A binder for this site on the USG-1 protein homolog of Azotobacter vinelandii faces a mixed chemical problem. A helix rich in charged and polar side chains lies beside loops that present aromatic rings and open backbone, so covering the nonpolar surface also means compensating nearby polar groups for the water they lose.

The target sequence is: MSPAIDIAIVGATGTVGAAIVEILEERDFPVGQLHLLASPASAGKSVSFKGRNLRVKSIEAFDFAQVRLVFFAAGQAVTRQYASQARAAGCMLVDLSGALPLQQAPRVVAEVNPQVLEKLEAPCQVTSPASQVVALALALAPLRPLVRWRHLGVTACLPVSSLGREGVAELARQTTELLNGRPPKPRFFDRQIAFNLLGRVGDSDTAGHTGLERRLVEESRQVLDAPELKISVTCLMAPVFFGDSLSLAVQASQAIDPSAVRAALERAPGLELIEPDDCPTVIGDAVGQDVAYVGRVRTGVDDACELDLWIASDNVRKGSALNAVQLAELLIKQGR

The starting design is a minibinder of 97 residues: SESELMYLIYRFIRIWFIAFKLMRQGDKEGAIKKLEEAKKIFEEIKRLDPSNPEIKELVKKIDELIEEVKRGDPNALEKVEELLTELFEIFHELMDS

Modelled complex:
């Protein structure tokens, strides 16, 4: 097992799939054969890996018996369509889409609940959770012994890159249009995103919640091992290219000691605590980094039982591709 | 294709902002590496409209920027910021063509 392991990346031409390829190389992951998979429309493109040019293959023709590990870095529909084949071939699965049930493929953040991987039956299935859950779990997990939680409020400011290349292209286009004195022409969004905020990401269900908001609730409970925690989530689209920004409000049963909280955050793996008189930003701090950044740690204005804090994290790297590769590293370290 | 162009633009913008951050942090070697990566991506974008005089001029400016960073020129950070507007204008032209 110290020898190389054969790997498939589903969605290899997408933004997160490409980041997985980069991180496998950067971390010198013991890659044997690397199979890059995408839709037939994307097949035939070349991707560089360790000085080699790898051709992207159509997923439709791929035989998963060729690999031991599969990253599902495409949309939920693709995972639903192909995960059973990969599992039946005996592959370990690291899904990033969230399509697999929480019981079947538990959500794991490498620095928070890695022990969950030890309990998985072969062939292992695990999910790298939504990037916002990766970020909030890194900050909140160290606080579990210090804070008896009643409620967690989350406002998540999503970058347009969370919607892939089309989101990035649209923000760039609209920004240029507005700065040149032209009316923006929304093509990917249904309205102007440049210099604006969109208070909903995706369609609402009959109770008014989006799928992503419900996903954040469910995944946060599992990752934090807090099945009874009440969680309120609002996801908004910000006119930001890269990086998740989160406002967190924790209500506790007892008064919170801010110095104990800061001490726990200073020791927390995968996390960098910013000085009290500063605030982390996605551009200034988080993008391109292997840690999430936390700051603005304070109790409520008139409630010593409330704790408020701010997180900046790279949605593509730490929040997605890096956590997924870290899960794979942990699995192979266990001899799996 | 339009999806392929959008992906190249995505990669360029991401790497450009990472290079900018590294320069602000004083990580000269890291910034040079990222600027070289950004140049390679922009050369691919350039092939989509090779006769465009604004693209040719911007490629030249990116080369000059990389040399300024290598020399430790204190104005290199300002140059990165100045090029951003030109980059977005070129991306807009390419996406509309």
């Amino acid at each position: 097992m110290s020898p190389a392991i054969d790997i498939a990346i589903v969605g290899a031409t997408g933004t997160v799939g490409a980041a997985i390829v980069e991180i496998l190389e950067e971390r010198d992951f013991p890659v044997g054969q690397l199979h890059l998979l995408a839709s037939p429309a994307s097949a035939g493109k070349s991707v560089s890996f360790k000085g080699r040019n790898l051709r992207v293959k159509s997923i439709e023709a791929f035989d998963f018996a060729q690999v031991r590990l599969v990253f599902f870095a495409a949309g939920q529909a693709v995972t639903r369509q192909y995960a059973s084949q990969a599992r039946a071939a005996g592959c370990m699965l690291v899904d990033l889409s969230g399509a697999l049930p929480l019981q079947q493929a538990p959500r794991v953040v490498a620095e928070v609940n890695p022990q969950v991987l030890e309990k998985l039956e072969a062939p292992c299935q695990v999910t790298s959770p939504a990037s916002q859950v990766v970020a909030l779990a890194l900050a909140l997990a160290p606080l579990r012994p210090l804070v008896r939680w009643r409620h967690l409020g989350v406002t998540a400011c999503l970058p347009v890159s969370s919607l892939g290349r089309e989101g990035v292209a649209e923000l760039a286009r609209q920004t240029t249009e507005l700065l040149n004195g032209r009316p923006p022409k929304p093509r990917f969004f249904d309205r102007q995103i440049a210099f604006n905020l969109l208070g909903r990401v995706g369609d609402s269900d009959t109770a008014g919640h989006t799928g992503l908001e419900r996903r954040l609730v469910e995944e946060s409970r599992q990752v934090l091992d807090a099945p009874e925690l009440k969680i309120s989530v609002t996801c908004l689209m910000a006119p930001v290219f890269f990086g998740d920004s989160l406002s967190l409000a924790v209500q506790a049963s007892q008064a919170i000691d801010p110095s104990a909280v800061r001490a726990a955050l200073e020791r927390a793996p995968g996390l960098e605590l910013i000085e009290p008189d500063d605030c982390p930003t996605v551009i200034g701090d988080a993008v391109g980094q292997d840690v999430a950044y936390v700051g603005r740690v304070r109790t409520g204005v008139d409630d010593a039982c409330e704790l408020d804090l701010w997180i900046a994290s790279d949605n593509v790297r730490k929040g997605s591709a890096l956590n997924a590769v870290q899960l794979a590293e942990l699995l192979i370290k266990q001899g799996r | 294709s339009e999806s392929e162009l959008m992906y190249l633009i995505y990669r360029f913008i991401r790497i450009w902002f990472i290079a900018f951050k590294l320069m602000r942090q004083g990580d000269k070697e890291g910034a040079i590496k990222k600027l070289e990566e950004a140049k390679k991506i922009f050369e691919e974008i350039k092939r989509l409209d090779p006769s465009n005089p604004e693209i040719k001029e911007l490629v030249k400016k990116i080369d000059e920027l990389i040399e300024e960073v290598k020399r430790g020129d204190p104005n290199a950070l300002e140059k990165v910021e100045e090029l951003l507007t030109e980059l977005f204008e070129i991306f807009h032209e390419l996406m509309d063509s």

The binder's first helix runs from target Arg165, across Phe241 and Phe242, to the loop around Asp285, while its fourth helix meets the target helix around Thr176. All structures and binding effects described here, however plausible, are computed predictions rather than measurements. Each variant is made from and compared with the working design, the best so far.

The first variant, p.Ile13Phe, is strongly disfavored by the calculation. Ile13, in the binder's first helix, rests against target Phe241 and Phe242, whereas phenylalanine yields no reliable binding geometry. Another rigid ring may be too bulky for this space.

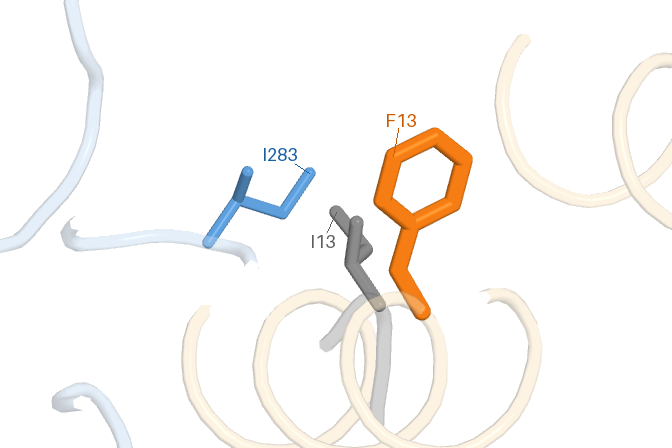
The p.Ile13Phe site near target Ile283, with the old binder overlaid on the new pose (old side chain gray, new orange, target blue). Here and below, any dashes link polar atoms that lie close in one sampled model; the discussion ignores those that don't recur across predictions.

With p.Glu89Ala, the modelled interaction gets much weaker. Glu89 in the fourth helix hydrogen-bonds to target Asn180, which a methyl side chain cannot do. The binder's placement becomes uncertain, suggesting that this polar link helps to locate it.

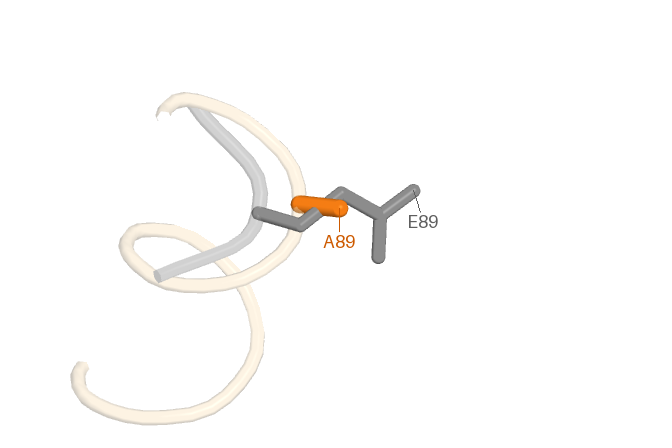
The p.Glu89Ala site, with the old binder overlaid on the new pose.

The variant p.Phe20Leu is expected to be a much weaker binder. Binder Phe20 has no persistent target contact, so the contacts do not explain why leucine leaves the complex poorly defined.

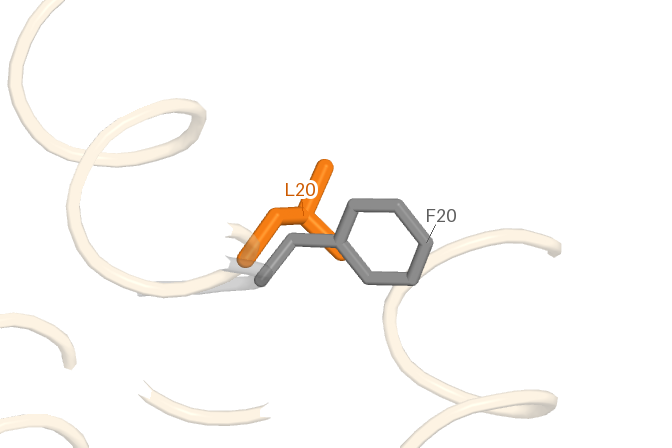
The binder side chains exchanged in p.Phe20Leu.

The mutation p.Ile13Leu is favored by the calculation and enters the working design. Leucine keeps the contacts with target Phe241 and Phe242, and binder Phe17 now also reaches Phe242. Moving the branch point without adding volume probably lets this hydrophobic cluster fit more closely.

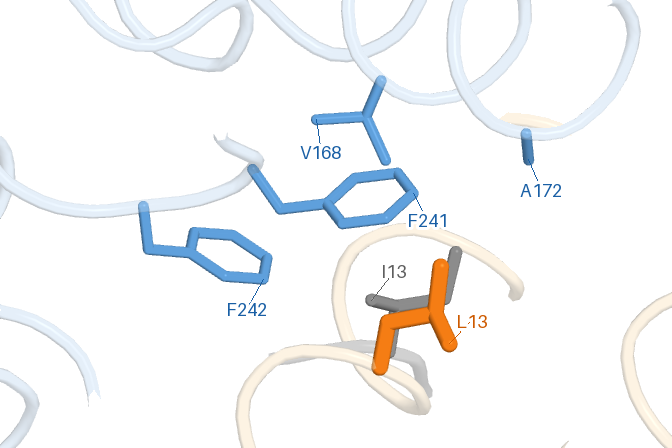
The p.Ile13Leu site among target Val168, Ala172, Phe241 and Phe242.

For p.His92Trp, the modelled interaction is far weaker. His92 in the fourth helix lies against target Arg173, Thr176 and Glu177, and with tryptophan no dependable arrangement emerges. The fused rings may be too wide for this surface.

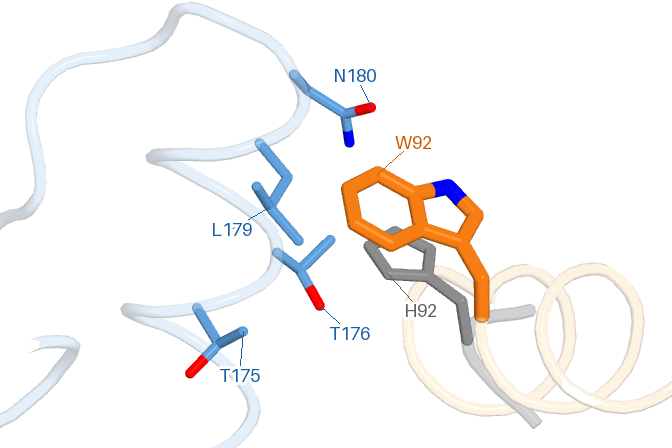
Overlay for p.His92Trp, with target Thr175, Thr176, Leu179 and Asn180.

At the same position, p.His92Phe is heavily disfavored. The binder shifts, and the ring meets target Leu179 instead of histidine's partners. Binder Met6 slides toward target Ala172 and Arg173, and binder Ser3 loses its hydrogen bond to target Arg165, which gains a salt bridge with binder Glu4. A wholly nonpolar ring apparently suits the original polar patch poorly.

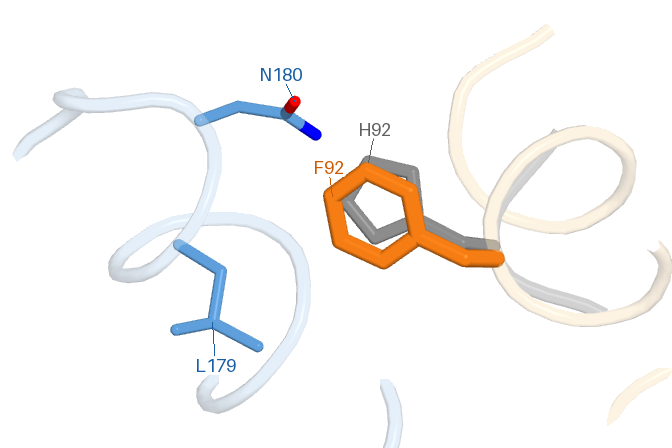
Overlay for p.His92Phe, with target Leu179 and Asn180.

Much weaker binding is expected from p.Ile18Met. Ile18 in the first helix covers target Val287 and Gly288, but the methionine variant cannot be placed with confidence. A compact, branched side chain may support this loop better than a flexible one.

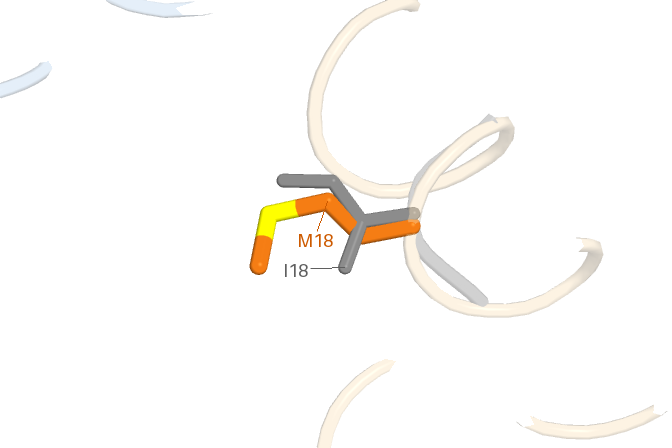
The p.Ile18Met site, with the old binder superposed on the new pose.

With p.His92Tyr, the modelled interaction gets stronger, and the mutation is carried forward. Tyrosine preserves histidine's packing against target Arg173, Thr176 and Glu177, and adds packing and a hydrogen bond with Arg182. Comparison with phenylalanine points to the hydroxyl, which plausibly adapts the ring to polar surroundings.

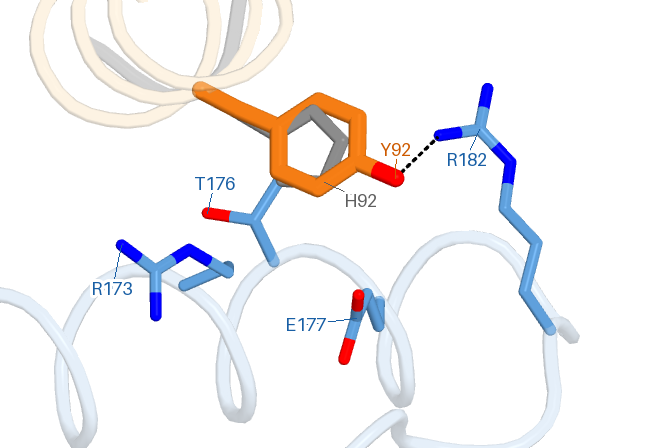
The p.His92Tyr site beside target Arg173, Thr176, Glu177 and Arg182.

The calculation slightly disfavors p.Lys21His. Lys21 in the first helix lies along target Gly284 and Asp285 and hydrogen-bonds to the backbone of Asp285 and Val287. Histidine bonds instead to the backbone of Ile283 and Gly284, perhaps nearly compensating. Binder Glu37 also approaches target Glu22, a possible source of repulsion.

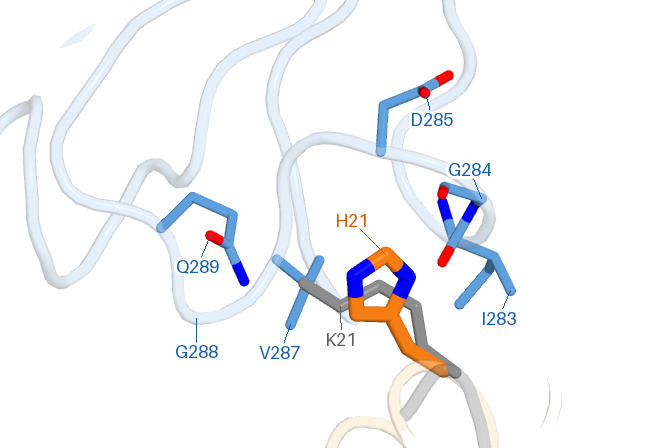
The p.Lys21His site with target Ile283, Gly284, Asp285 and Val287.

Introducing p.Ser3Trp makes the modelled interaction much weaker. Ser3, near the start of the first helix, forms a backbone hydrogen bond with target Arg165. Tryptophan leaves the binding mode unresolved, possibly because it crowds this charged edge.

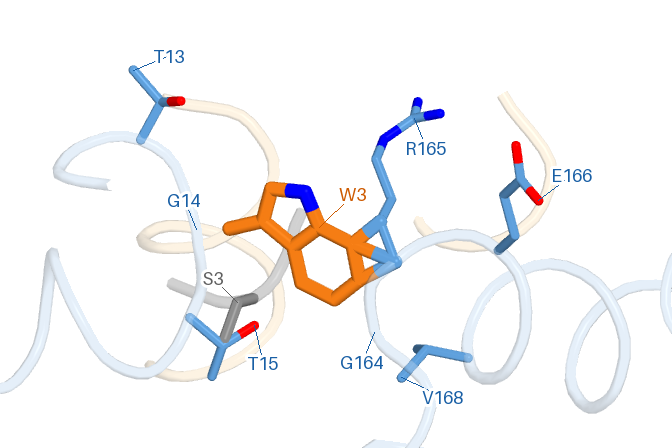
Overlay for p.Ser3Trp, with target residues including Thr15, Arg165 and Glu166.

The variant p.Lys21Gln is expected to be a weaker binder. Glutamine keeps lysine's packing and its bond to the target Asp285 backbone, but loses the bond to Val287. New contacts with target Gln289 and, elsewhere, Lys45 and Ile283 do not appear to offset the missing bond or positive charge.

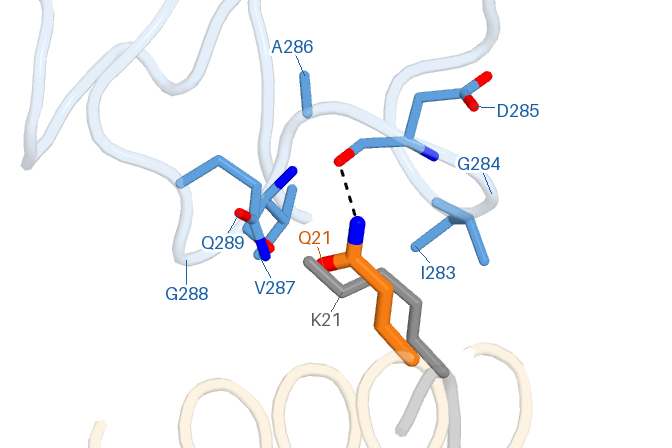
The p.Lys21Gln site along the target loop from Ile283 to Gln289.

The calculation favors p.Lys21Arg, which joins the working design. Arginine retains the packing against target Gly284 and Asp285 and the bond to the Val287 backbone, and it reaches Gln289, although the Asp285 backbone bond is lost. Together, the variants here suggest that the loop prefers a long cation able to reach Val287.

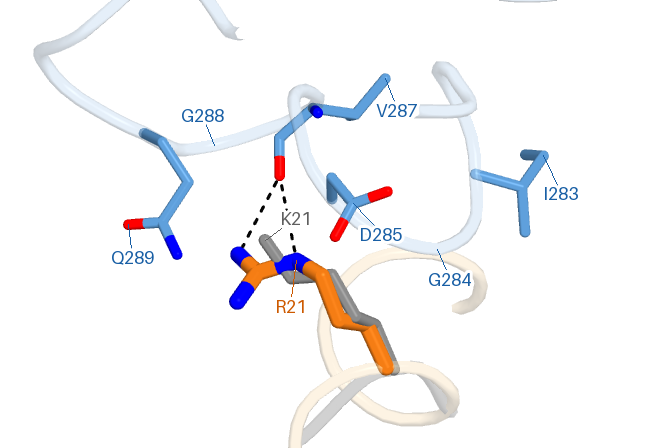
The p.Lys21Arg site with target Gly284, Asp285, Val287 and Gln289.

The pair p.Tyr10Lys + p.Glu89Leu is strongly disfavored. Binder Tyr10 nestles among target Thr15, Arg165, Val168 and Phe242, and binder Glu89 bonds to target Asn180; with both replaced, no trustworthy complex is obtained. Lysine would bring positive charge near Arg165, and leucine cannot supply the hydrogen bond, but their effects cannot be separated.

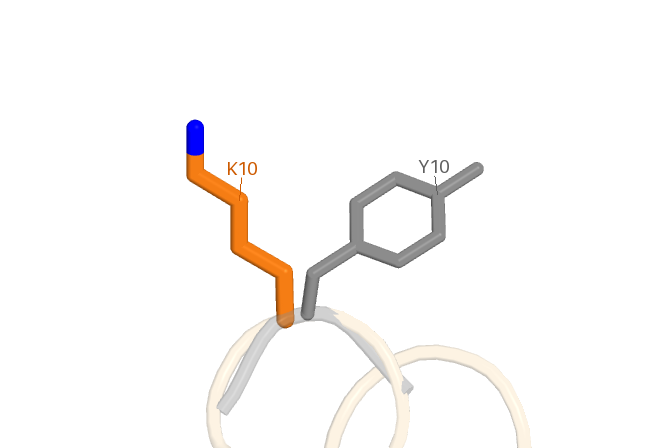
The p.Tyr10Lys site, with the old binder overlaid on the new pose.

The variant p.Ser3Asp + p.Tyr7Met is expected to be a stronger binder and becomes the working design. Where serine hydrogen-bonds to target Arg165, aspartate forms salt bridges with both Arg165 and Lys45, despite the nearby negative charge of Glu166. Methionine, a helical turn along, keeps tyrosine's contacts with target Thr15 and Arg165. Charge pairing is a plausible explanation, although neither mutation is tested alone.

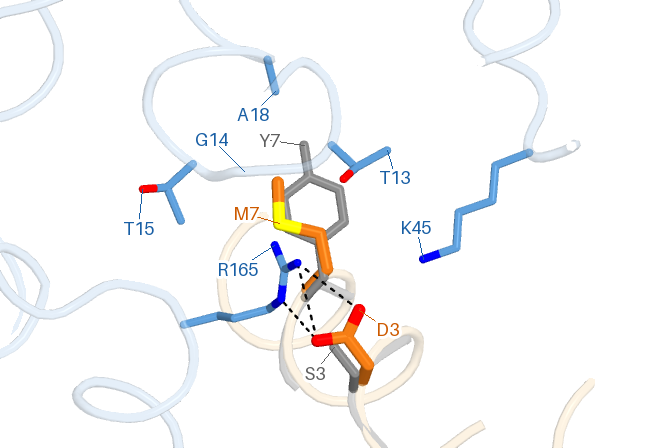
The p.Ser3Asp + p.Tyr7Met sites with target residues including Thr15, Lys45 and Arg165.

With p.Phe88Gln, the modelled interaction weakens sharply. Phe88 in the fourth helix sits against target Ala172, Thr175 and Phe241, whereas glutamine only grazes Thr176. Binder Glu89 also loses its hydrogen bond and binder Arg21 some of its loop packing, despite gains elsewhere. The ring probably acts as a hydrophobic anchor.

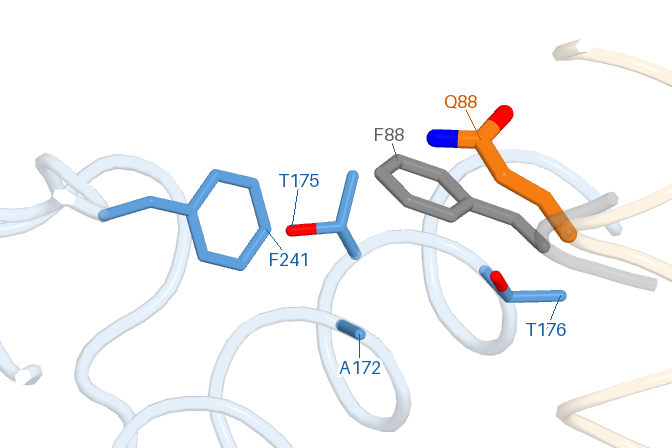
The p.Phe88Gln site facing target Ala172, Thr175, Thr176 and Phe241.

The best design overall carries p.Ser3Asp + p.Tyr7Met + p.Ile13Leu + p.Lys21Arg + p.His92Tyr. Its interface is predicted with confidence, and it is expected to be a much stronger binder than the start.

Its sequence is: SEDELMMLIYRFLRIWFIAFRLMRQGDKEGAIKKLEEAKKIFEEIKRLDPSNPEIKELVKKIDELIEEVKRGDPNALEKVEELLTELFEIFYELMDS

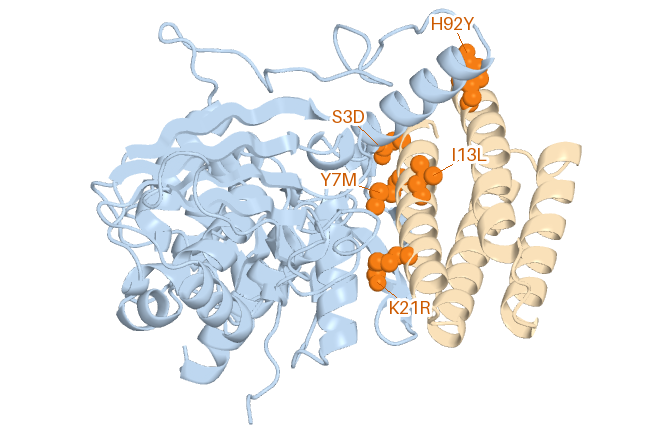
The final complex, with the target pale blue, the binder pale orange and side chains that differ from the start as orange spheres.

For this target, the predictions favor a closely fitted hydrophobic center in which binder Tyr10, Leu13, Phe17 and Phe88 surround target Phe241 and Phe242, with branched Ile18 of the binder against the neighboring loop. Around that center, they favor matched polar groups: arginine at binder position 21 for the loop backbone, glutamate at 89 for target Asn180, and aspartate at 3, assessed together with methionine at 7, for target Lys45 and Arg165. Binder Arg14 pairs with target Asp314, although its contribution is untested. Position 92 does best with tyrosine, a single ring with a polar tip, though its hydrogen bond to target Arg182 is absent from the final model and may not be the whole explanation.

The predictions disfavor bulky rings at binder positions 3 and 13, phenylalanine or tryptophan at 92, methionine at 18, and shorter, neutral side chains at 21. They also argue against replacing the ring at 88 with a polar group, removing the hydrogen-bonding side chain at 89, or assuming that Phe20 is free to change because it lacks a lasting contact with the target.